User: A tryptophan sits among the helices of a site on a tail assembly chaperone from Alphaproteobacteria. How does this 64-residue minibinder meet that surface?

Target: MDLKTFRTDNEKEQDGTWVDLGDGVSRLKIARMNNPRYREAQQRKLQRYKMAARSKVVPDDVWEGILNELIAETILVDWEGITMDGEPYPYSIDHAKQALTDLKDFREMVIGFADDIANFKAEMDQATEKNSVRP

Starting binder: MTEYERRKRELERRLDEEDDRILAEYLRKLIEAGGRDYDEILREMYRALVRNYERFERAVKRLN

This is the structural model for those sequences.
């Protein structure tokens, strides 16, 4: 195994890369799980747990809210060709947060893309993709 | 600064130190999980923080 296969594109990891959803029209722009912006935001938001623990606030919606905010702010940074109830659903952080909150399977799919190194590789994606699609 | 205030500040320092250790442990777990089991890991972290704060509260009460 050549260790070069573990090289990634720093810009894709931090700013995101387009991932096609396979329907020919829809794609998501996904930054890497644990990218620097995600880690900085995660650290900042974890301070809320210290405050909640000291006030003994019941936490359920806080837990889901924190993850969904992190993903919407630092991982799912754009989309194209997405609809909701048959209507165009343009990207915004609020729309991303709503979708991640309401649609568990969508959230898990987004996390899976963000955790897949193949989406962030520097040069191998182009060669592998062309070889895969020939009839 | 009174003796009570000095001892309470020491307990506050210990509370913050243990909270930071808890946050560091669970931050590592969150990174390793890669977004999976996030809700469960955060609930466990919250419970650990609550237990630490309750220990702090009991210790402060003993100063009186």
């Amino acid at each position: 195994m050549d260790l070069k296969t573990f090289r990634t594109d720093n810009e894709k990891e931090q700013d995101g890369t387009w991932v096609d959803l396979g329907d020919g029209v829809s794609r998501l722009k996904i930054a890497r799980m644990n990218n620097p912006r995600y880690r900085e935001a995660q650290q900042r938001k974890l301070q809320r747990y210290k405050m909640a623990a000291r006030s003994k606030v019941v936490p359920d919606d806080v837990w889901e809210g924190i993850l969904n905010e992190l993903i919407a702010e630092t991982i799912l940074v754009d989309w194209e060709g997405i609809t909701m109830d048959g209507e165009p659903y343009p990207y915004s952080i609020d729309h991303a947060k709503q979708a991640l909150t309401d649609l568990k399977d969508f959230r898990e799919m987004v996390i899976g893309f963000a955790d897949d190194i193949a989406n962030f590789k520097a040069e191998m994606d182009q060669a592998t993709e062309k070889n895969s699609v020939r009839p | 600064m009174t003796e009570y205030e000095r001892r309470k500040r020491e307990l506050e320092r210990r509370l913050d130190e243990e909270d930071d250790r808890i946050l560091a442990e669970y931050l590592r777990k969150l990174i390793e999980a890669g977004g999976r089991d996030y809700d469960e890991i955060l609930r466990e972290m919250y419970r650990a923080l609550v237990r630490n704060y309750e220990r702090f509260e009991r210790a402060v009460k003993r100063l009186n």

Expert: The binder's second helix lies against target Trp63, Tyr49 and Ala53, while aspartates on its first helix pair with target Lys50 and Arg54. All structures and binding effects here are computed, not measured. Each step is compared with the template, the best design so far.

User: Will the target be bound less tightly after Y38K?

Expert: Yes, far less tightly, by prediction. Binder Tyr38, on the second helix, hydrogen-bonds to target Gln42 and rests against target Leu67. With lysine, no reliable complex emerges, which suggests that a flexible, charged chain cannot stand in for the ring.

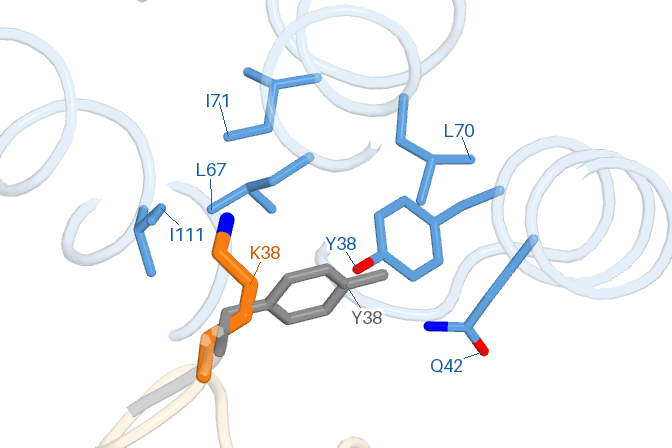
Y38K is overlaid on the earlier pose, with the old side chain gray, the new one orange and target residues, including Gln42 and Leu67, blue. Here and below, any dashes link polar atoms that lie close in one sampled model; the discussion ignores those that don't recur across predictions.

User: Does the L15M variant retain less affinity than the template?

Expert: No, its predicted affinity is about the same. Either side chain at this first-helix position leans on target Arg54, and the template keeps leucine.

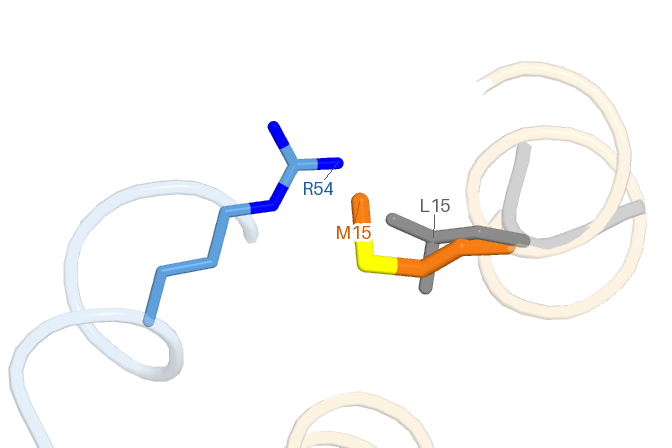
L15M is shown beside target Arg54.

User: What happens to binding when the binder carries L49A?

Expert: Predicted binding deteriorates sharply. Binder Leu49 reaches from the second helix to target Tyr49 and Ala53. Alanine is probably too short to cover that nonpolar patch, and the variant cannot be placed with confidence.

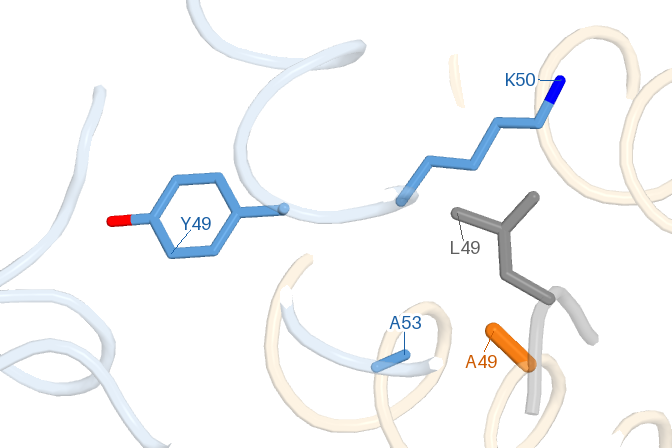
L49A is shown with target Tyr49, Lys50 and Ala53.

User: Can the M45Q variant out-bind the template?

Expert: No, it is predicted to fall far short. Binder Met45, one helical turn earlier, nestles against target Leu46 and Tyr49, whereas glutamine gives no dependable binding arrangement. The two are similar in length, so polarity is the likely problem.

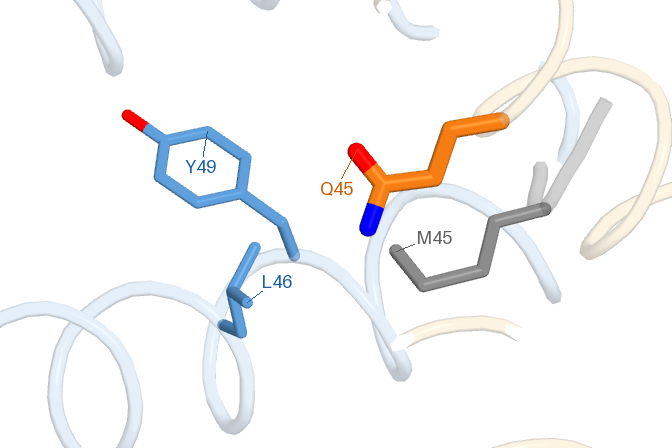
M45Q appears next to target Leu46 and Tyr49.

User: What's the binding verdict on E54S?

Expert: Favorable: stronger predicted binding, so Ser54 enters the template. Both glutamate and serine at this second-helix position only graze target Lys56, so the contacts do not explain the gain.

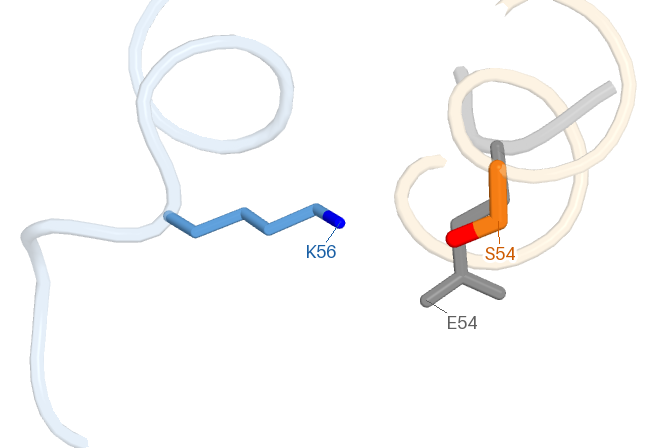
E54S is shown near target Lys56.

User: Is binding impaired by I31E?

Expert: Not at all; modelled binding is enhanced, and Glu31 joins the template. Like isoleucine, this glutamate late in the first helix touches target Asn34 and makes a backbone hydrogen bond to it. It also reaches target Arg39 and forms a salt bridge, a plausible source of the gain. Elsewhere, binder Tyr38 picks up target Ile66, and binder Leu42 meets target Leu46.

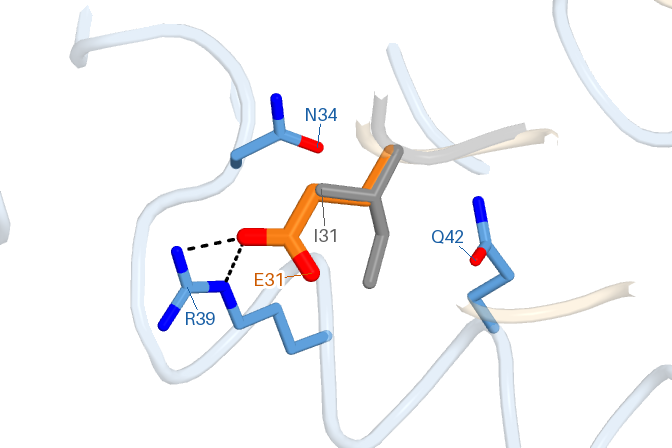
I31E is shown with target Asn34, Arg39 and Gln42.

User: Will the target be held less tightly after L23I?

Expert: No, about equally tightly in the prediction. Binder Leu23, on the first helix, touches target Leu46 and Lys50. Isoleucine keeps only the lysine contact, at no evident cost, and the template is unchanged.

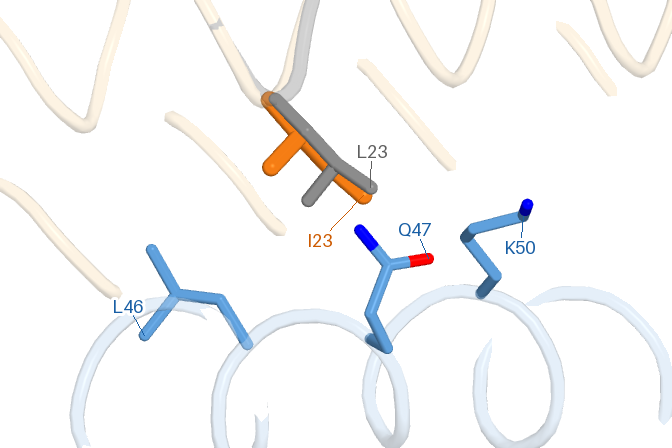
L23I appears with target Leu46, Gln47 and Lys50.

User: Does L27N+L30N+E31Q+Y46I retain less affinity than the template?

Expert: Yes, far less is predicted, and the binder shifts position. Its Leu27 covers target Gln42, Gln43 and Leu46, and its Leu30 meets that same Gln42; the asparagines keep almost none of this. Binder Gln31 lacks the salt bridge to target Arg39, while binder Ile46 keeps target Trp63 but loses Ala52 and Ala53. Binder Tyr38 trades its hydrogen bond to target Gln42 for one to target Arg107. Lost nonpolar coverage probably matters, but no single replacement can be blamed.

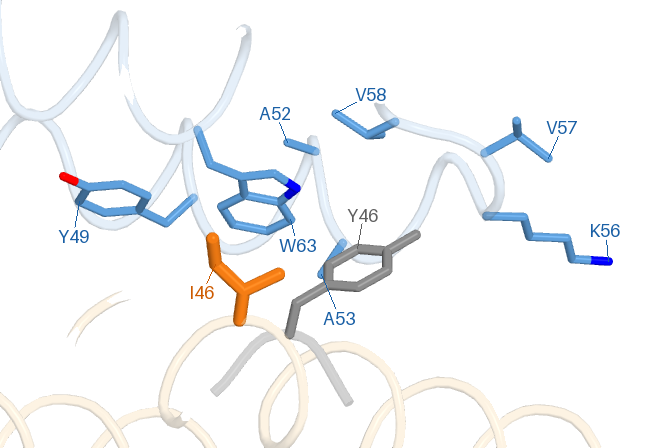
Y46I is shown with target residues including Ala52, Ala53 and Trp63.

User: What happens to binding with S54E?

Expert: It is expected to stay level, so Ser54 remains in the template. Serine brushes target Lys56, and the restored glutamate has no lasting contact, though binder Tyr53 now touches that lysine. Since undoing the earlier replacement costs little here, serine's advantage looks uncertain or dependent on its surroundings.

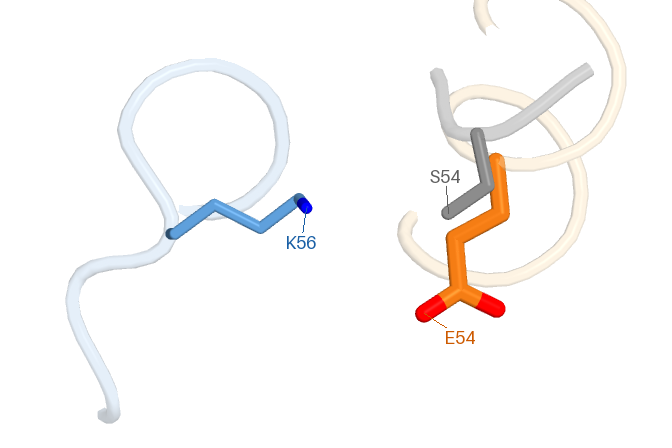
S54E is shown near target Lys56.

User: Can L27M out-bind the template?

Expert: No, the prediction is a tie, and leucine stays. Methionine covers the same target residues, Gln42, Gln43 and Leu46, so either nonpolar chain seems to suit this part of the first helix.

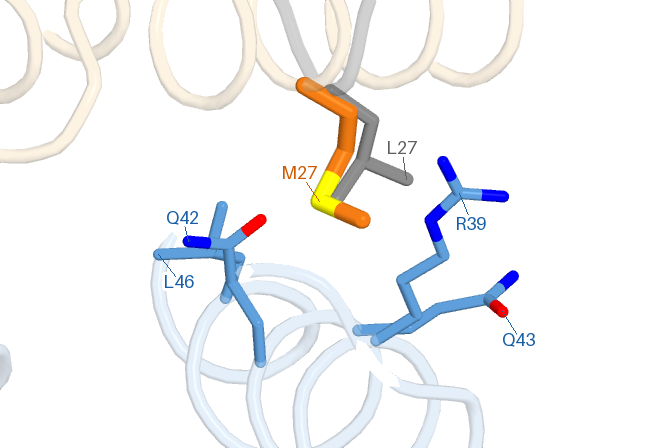
L27M appears with target Arg39, Gln42, Gln43 and Leu46.

User: What's the verdict on E31A?

Expert: Unfavorable: weaker computed binding. Alanine keeps the backbone hydrogen bond to target Asn34 but gives up the packing there and the salt bridge to target Arg39. Binder Tyr38 also loses target Ile66. This supports the idea that glutamate's reach and charge help in this template.

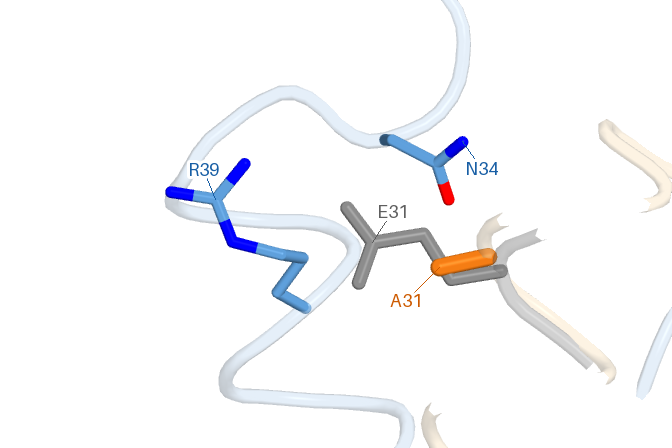
E31A is shown with target Asn34 and Arg39.

User: Is binding impaired by Y53L?

Expert: Yes, it is predicted to be impaired. Binder Tyr53, on the second helix, lies against target Arg54. Leucine touches both that arginine and target Lys56, while binder Leu49 moves from target Tyr49 to Ala53. A flat aromatic face may suit the arginine better than a branched aliphatic chain does.

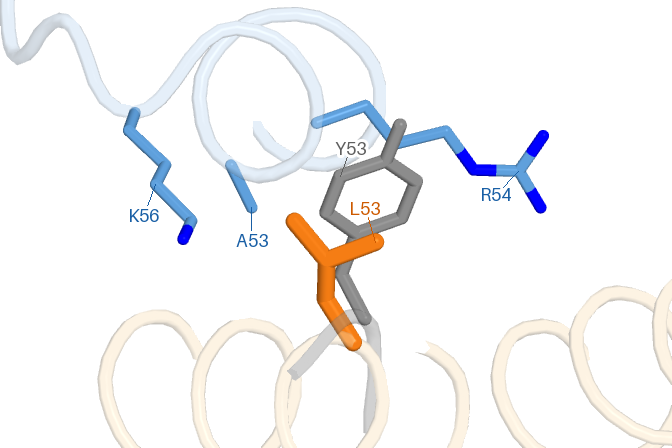
Y53L appears beside target Ala53, Arg54 and Lys56.

User: Will the target be bound less tightly after L23A+R43E+Y46H+Y53H?

Expert: Yes, predicted binding is far weaker, with no trustworthy pose. In the template, Leu23 meets target Leu46 and Lys50, Arg43 and Tyr46 both contact target Trp63, and Tyr53 meets target Arg54. Smaller side chains and a reversed charge probably disturb several patches at once, but their effects cannot be separated.

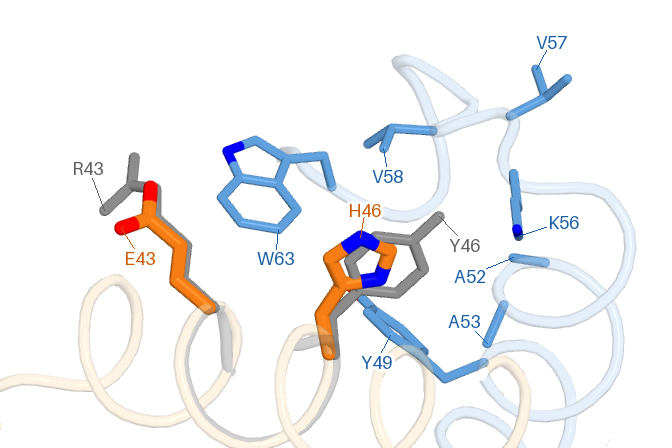
Y46H+R43E is overlaid on the earlier pose, with target residues including Ala52, Val58 and Trp63.

User: Does the Y38V variant retain less affinity than the template?

Expert: Yes, its computed affinity is far lower. Valine holds none of the tyrosine's contacts with target Gln42, Ile66 and Leu67, and binder Glu31 lets go of target Asn34. Taken with the lysine result, this suggests the position needs a large ring, perhaps with its hydroxyl, and that being nonpolar is not enough.

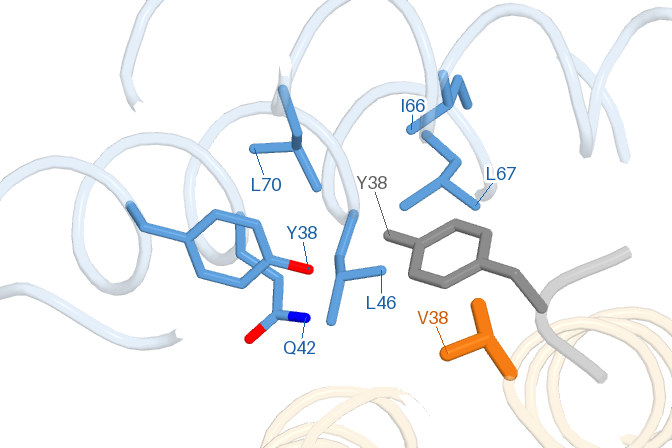
Y38V is shown with target residues including Gln42, Ile66 and Leu67.

User: What happens to binding when the binder carries L30I?

Expert: It is predicted to deteriorate greatly. Binder Leu30 sits against target Gln42, whereas isoleucine only skims that residue and the target's own Tyr38. Its first-helix neighbours suffer too: binder Leu27 loses target Gln43, and binder Glu31 loses target Asn34. Branching next to the backbone may keep this end of the helix from settling.

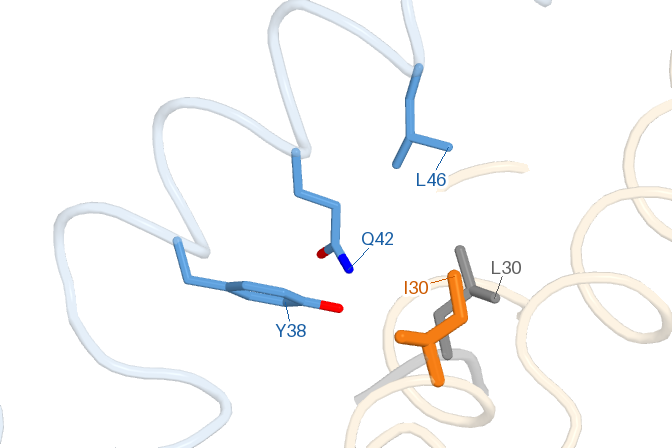
L30I appears with target Tyr38, Gln42 and Leu46.

User: Can L15Y+L42V+R43Y+Y53W out-bind the template?

Expert: No, it ties in the prediction and is not carried forward. Binder Tyr15 hydrogen-bonds to target Arg54, and binder Trp53 to its backbone, but the salt bridges from binder Asp16 and Asp19 to that arginine disappear. Binder Val42 keeps target Leu46 and swaps Ile66 for Trp63, which binder Tyr43 touches as the arginine it replaces does. Gains and losses may simply cancel.

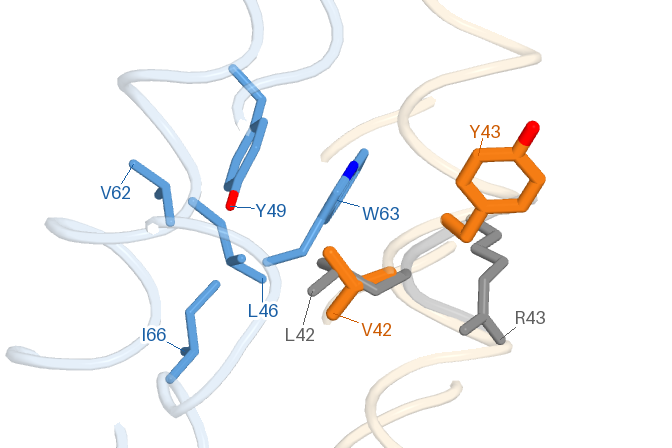
L42V+R43Y is shown with target residues including Leu46, Trp63 and Ile66.

User: What's the binding verdict on G34D?

Expert: Unfavorable: much weaker modelled binding. Binder Gly34, in the loop between the helices, lightly brushes target Met33 and Ile111. Aspartate finds no stable partner, and binder Leu30 and Tyr38 lose their packing and hydrogen bond, respectively, with target Gln42. The turn may need glycine's small size or backbone freedom.

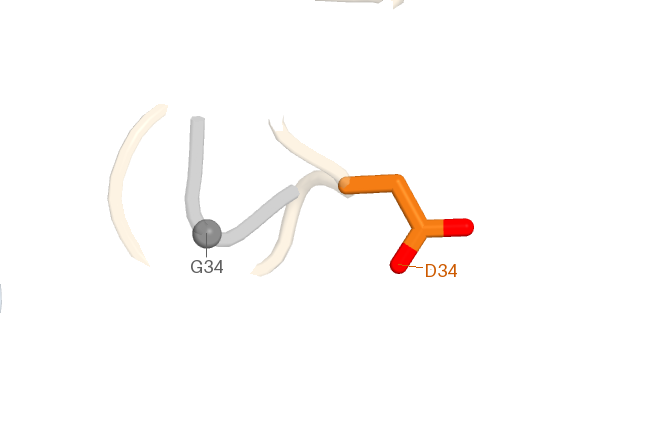
G34D is shown with the old binder laid onto the new pose and no target residue near enough to draw.

User: Is binding impaired by R14E+L23I+L27M+L30F?

Expert: Not at all; predicted binding is enhanced, and this becomes the template. Along the first helix, three new side chains keep the leucines' contacts and extend them: Ile23 adds target Gln47, Met27 adds target Arg39, and Phe30 adds target Leu46, which binder Leu42 releases. Binder position 14 has no lasting target contact either way. L23I and L27M each tie alone, making the phenylalanine a tempting explanation, but nothing separates it from R14E or a joint effect.

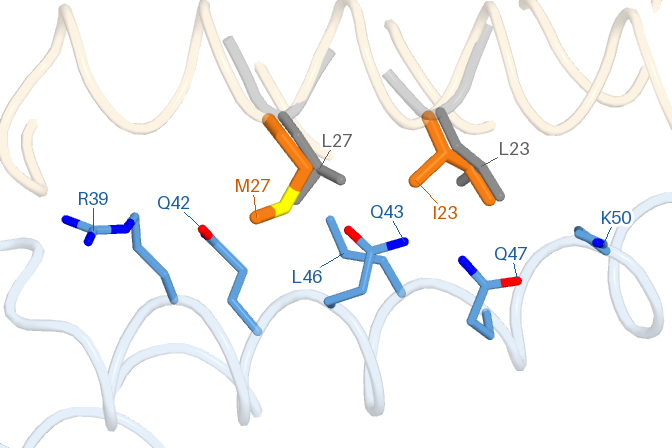
L27M+L23I is shown with target Arg39, Gln42, Gln43, Leu46, Gln47 and Lys50.

User: Which design comes out best overall?

Expert: That one, which carries R14E+L23I+L27M+L30F+I31E+E54S and is predicted to bind far better than the start.

Its sequence: MTEYERRKRELERELDEEDDRIIAEYMRKFEEAGGRDYDEILREMYRALVRNYSRFERAVKRLN

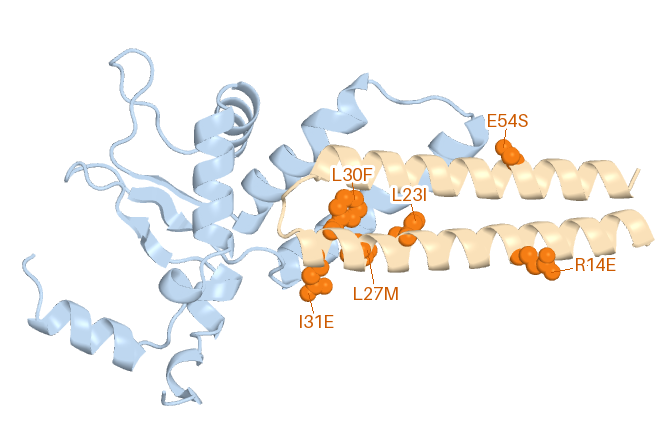
The whole final complex has the target in pale blue and the binder in pale orange, with side chains that differ from the start as orange spheres.

User: What does this target want from a binder?

Expert: On the binder's second helix, the predictions favor tyrosine at 38 for target Gln42, Ile66 and Leu67, sizeable nonpolar chains at 45 and 49 around target Tyr49, and a large aromatic at 53 against target Arg54. Binder Leu42, Arg43 and Tyr46 surround target Trp63, though none is tested alone.

On the first helix, they favor leucine or isoleucine at 23, leucine or methionine at 27, and leucine at 30, or phenylalanine with its accompanying replacements. Glutamate is preferred at 31, although its salt bridge to target Arg39 is not among the final design's contacts. Binder Asp16, Asp19 and Asp20 complement target Lys50 and Arg54, while binder Arg36 and Glu57 pair with target Asp115 and Lys56; these binder residues are never varied.

The predictions argue against lysine or valine at binder position 38, a polar chain at 45, a small one at 49, leucine at 53, isoleucine at 30 and aspartate in place of the loop's Gly34.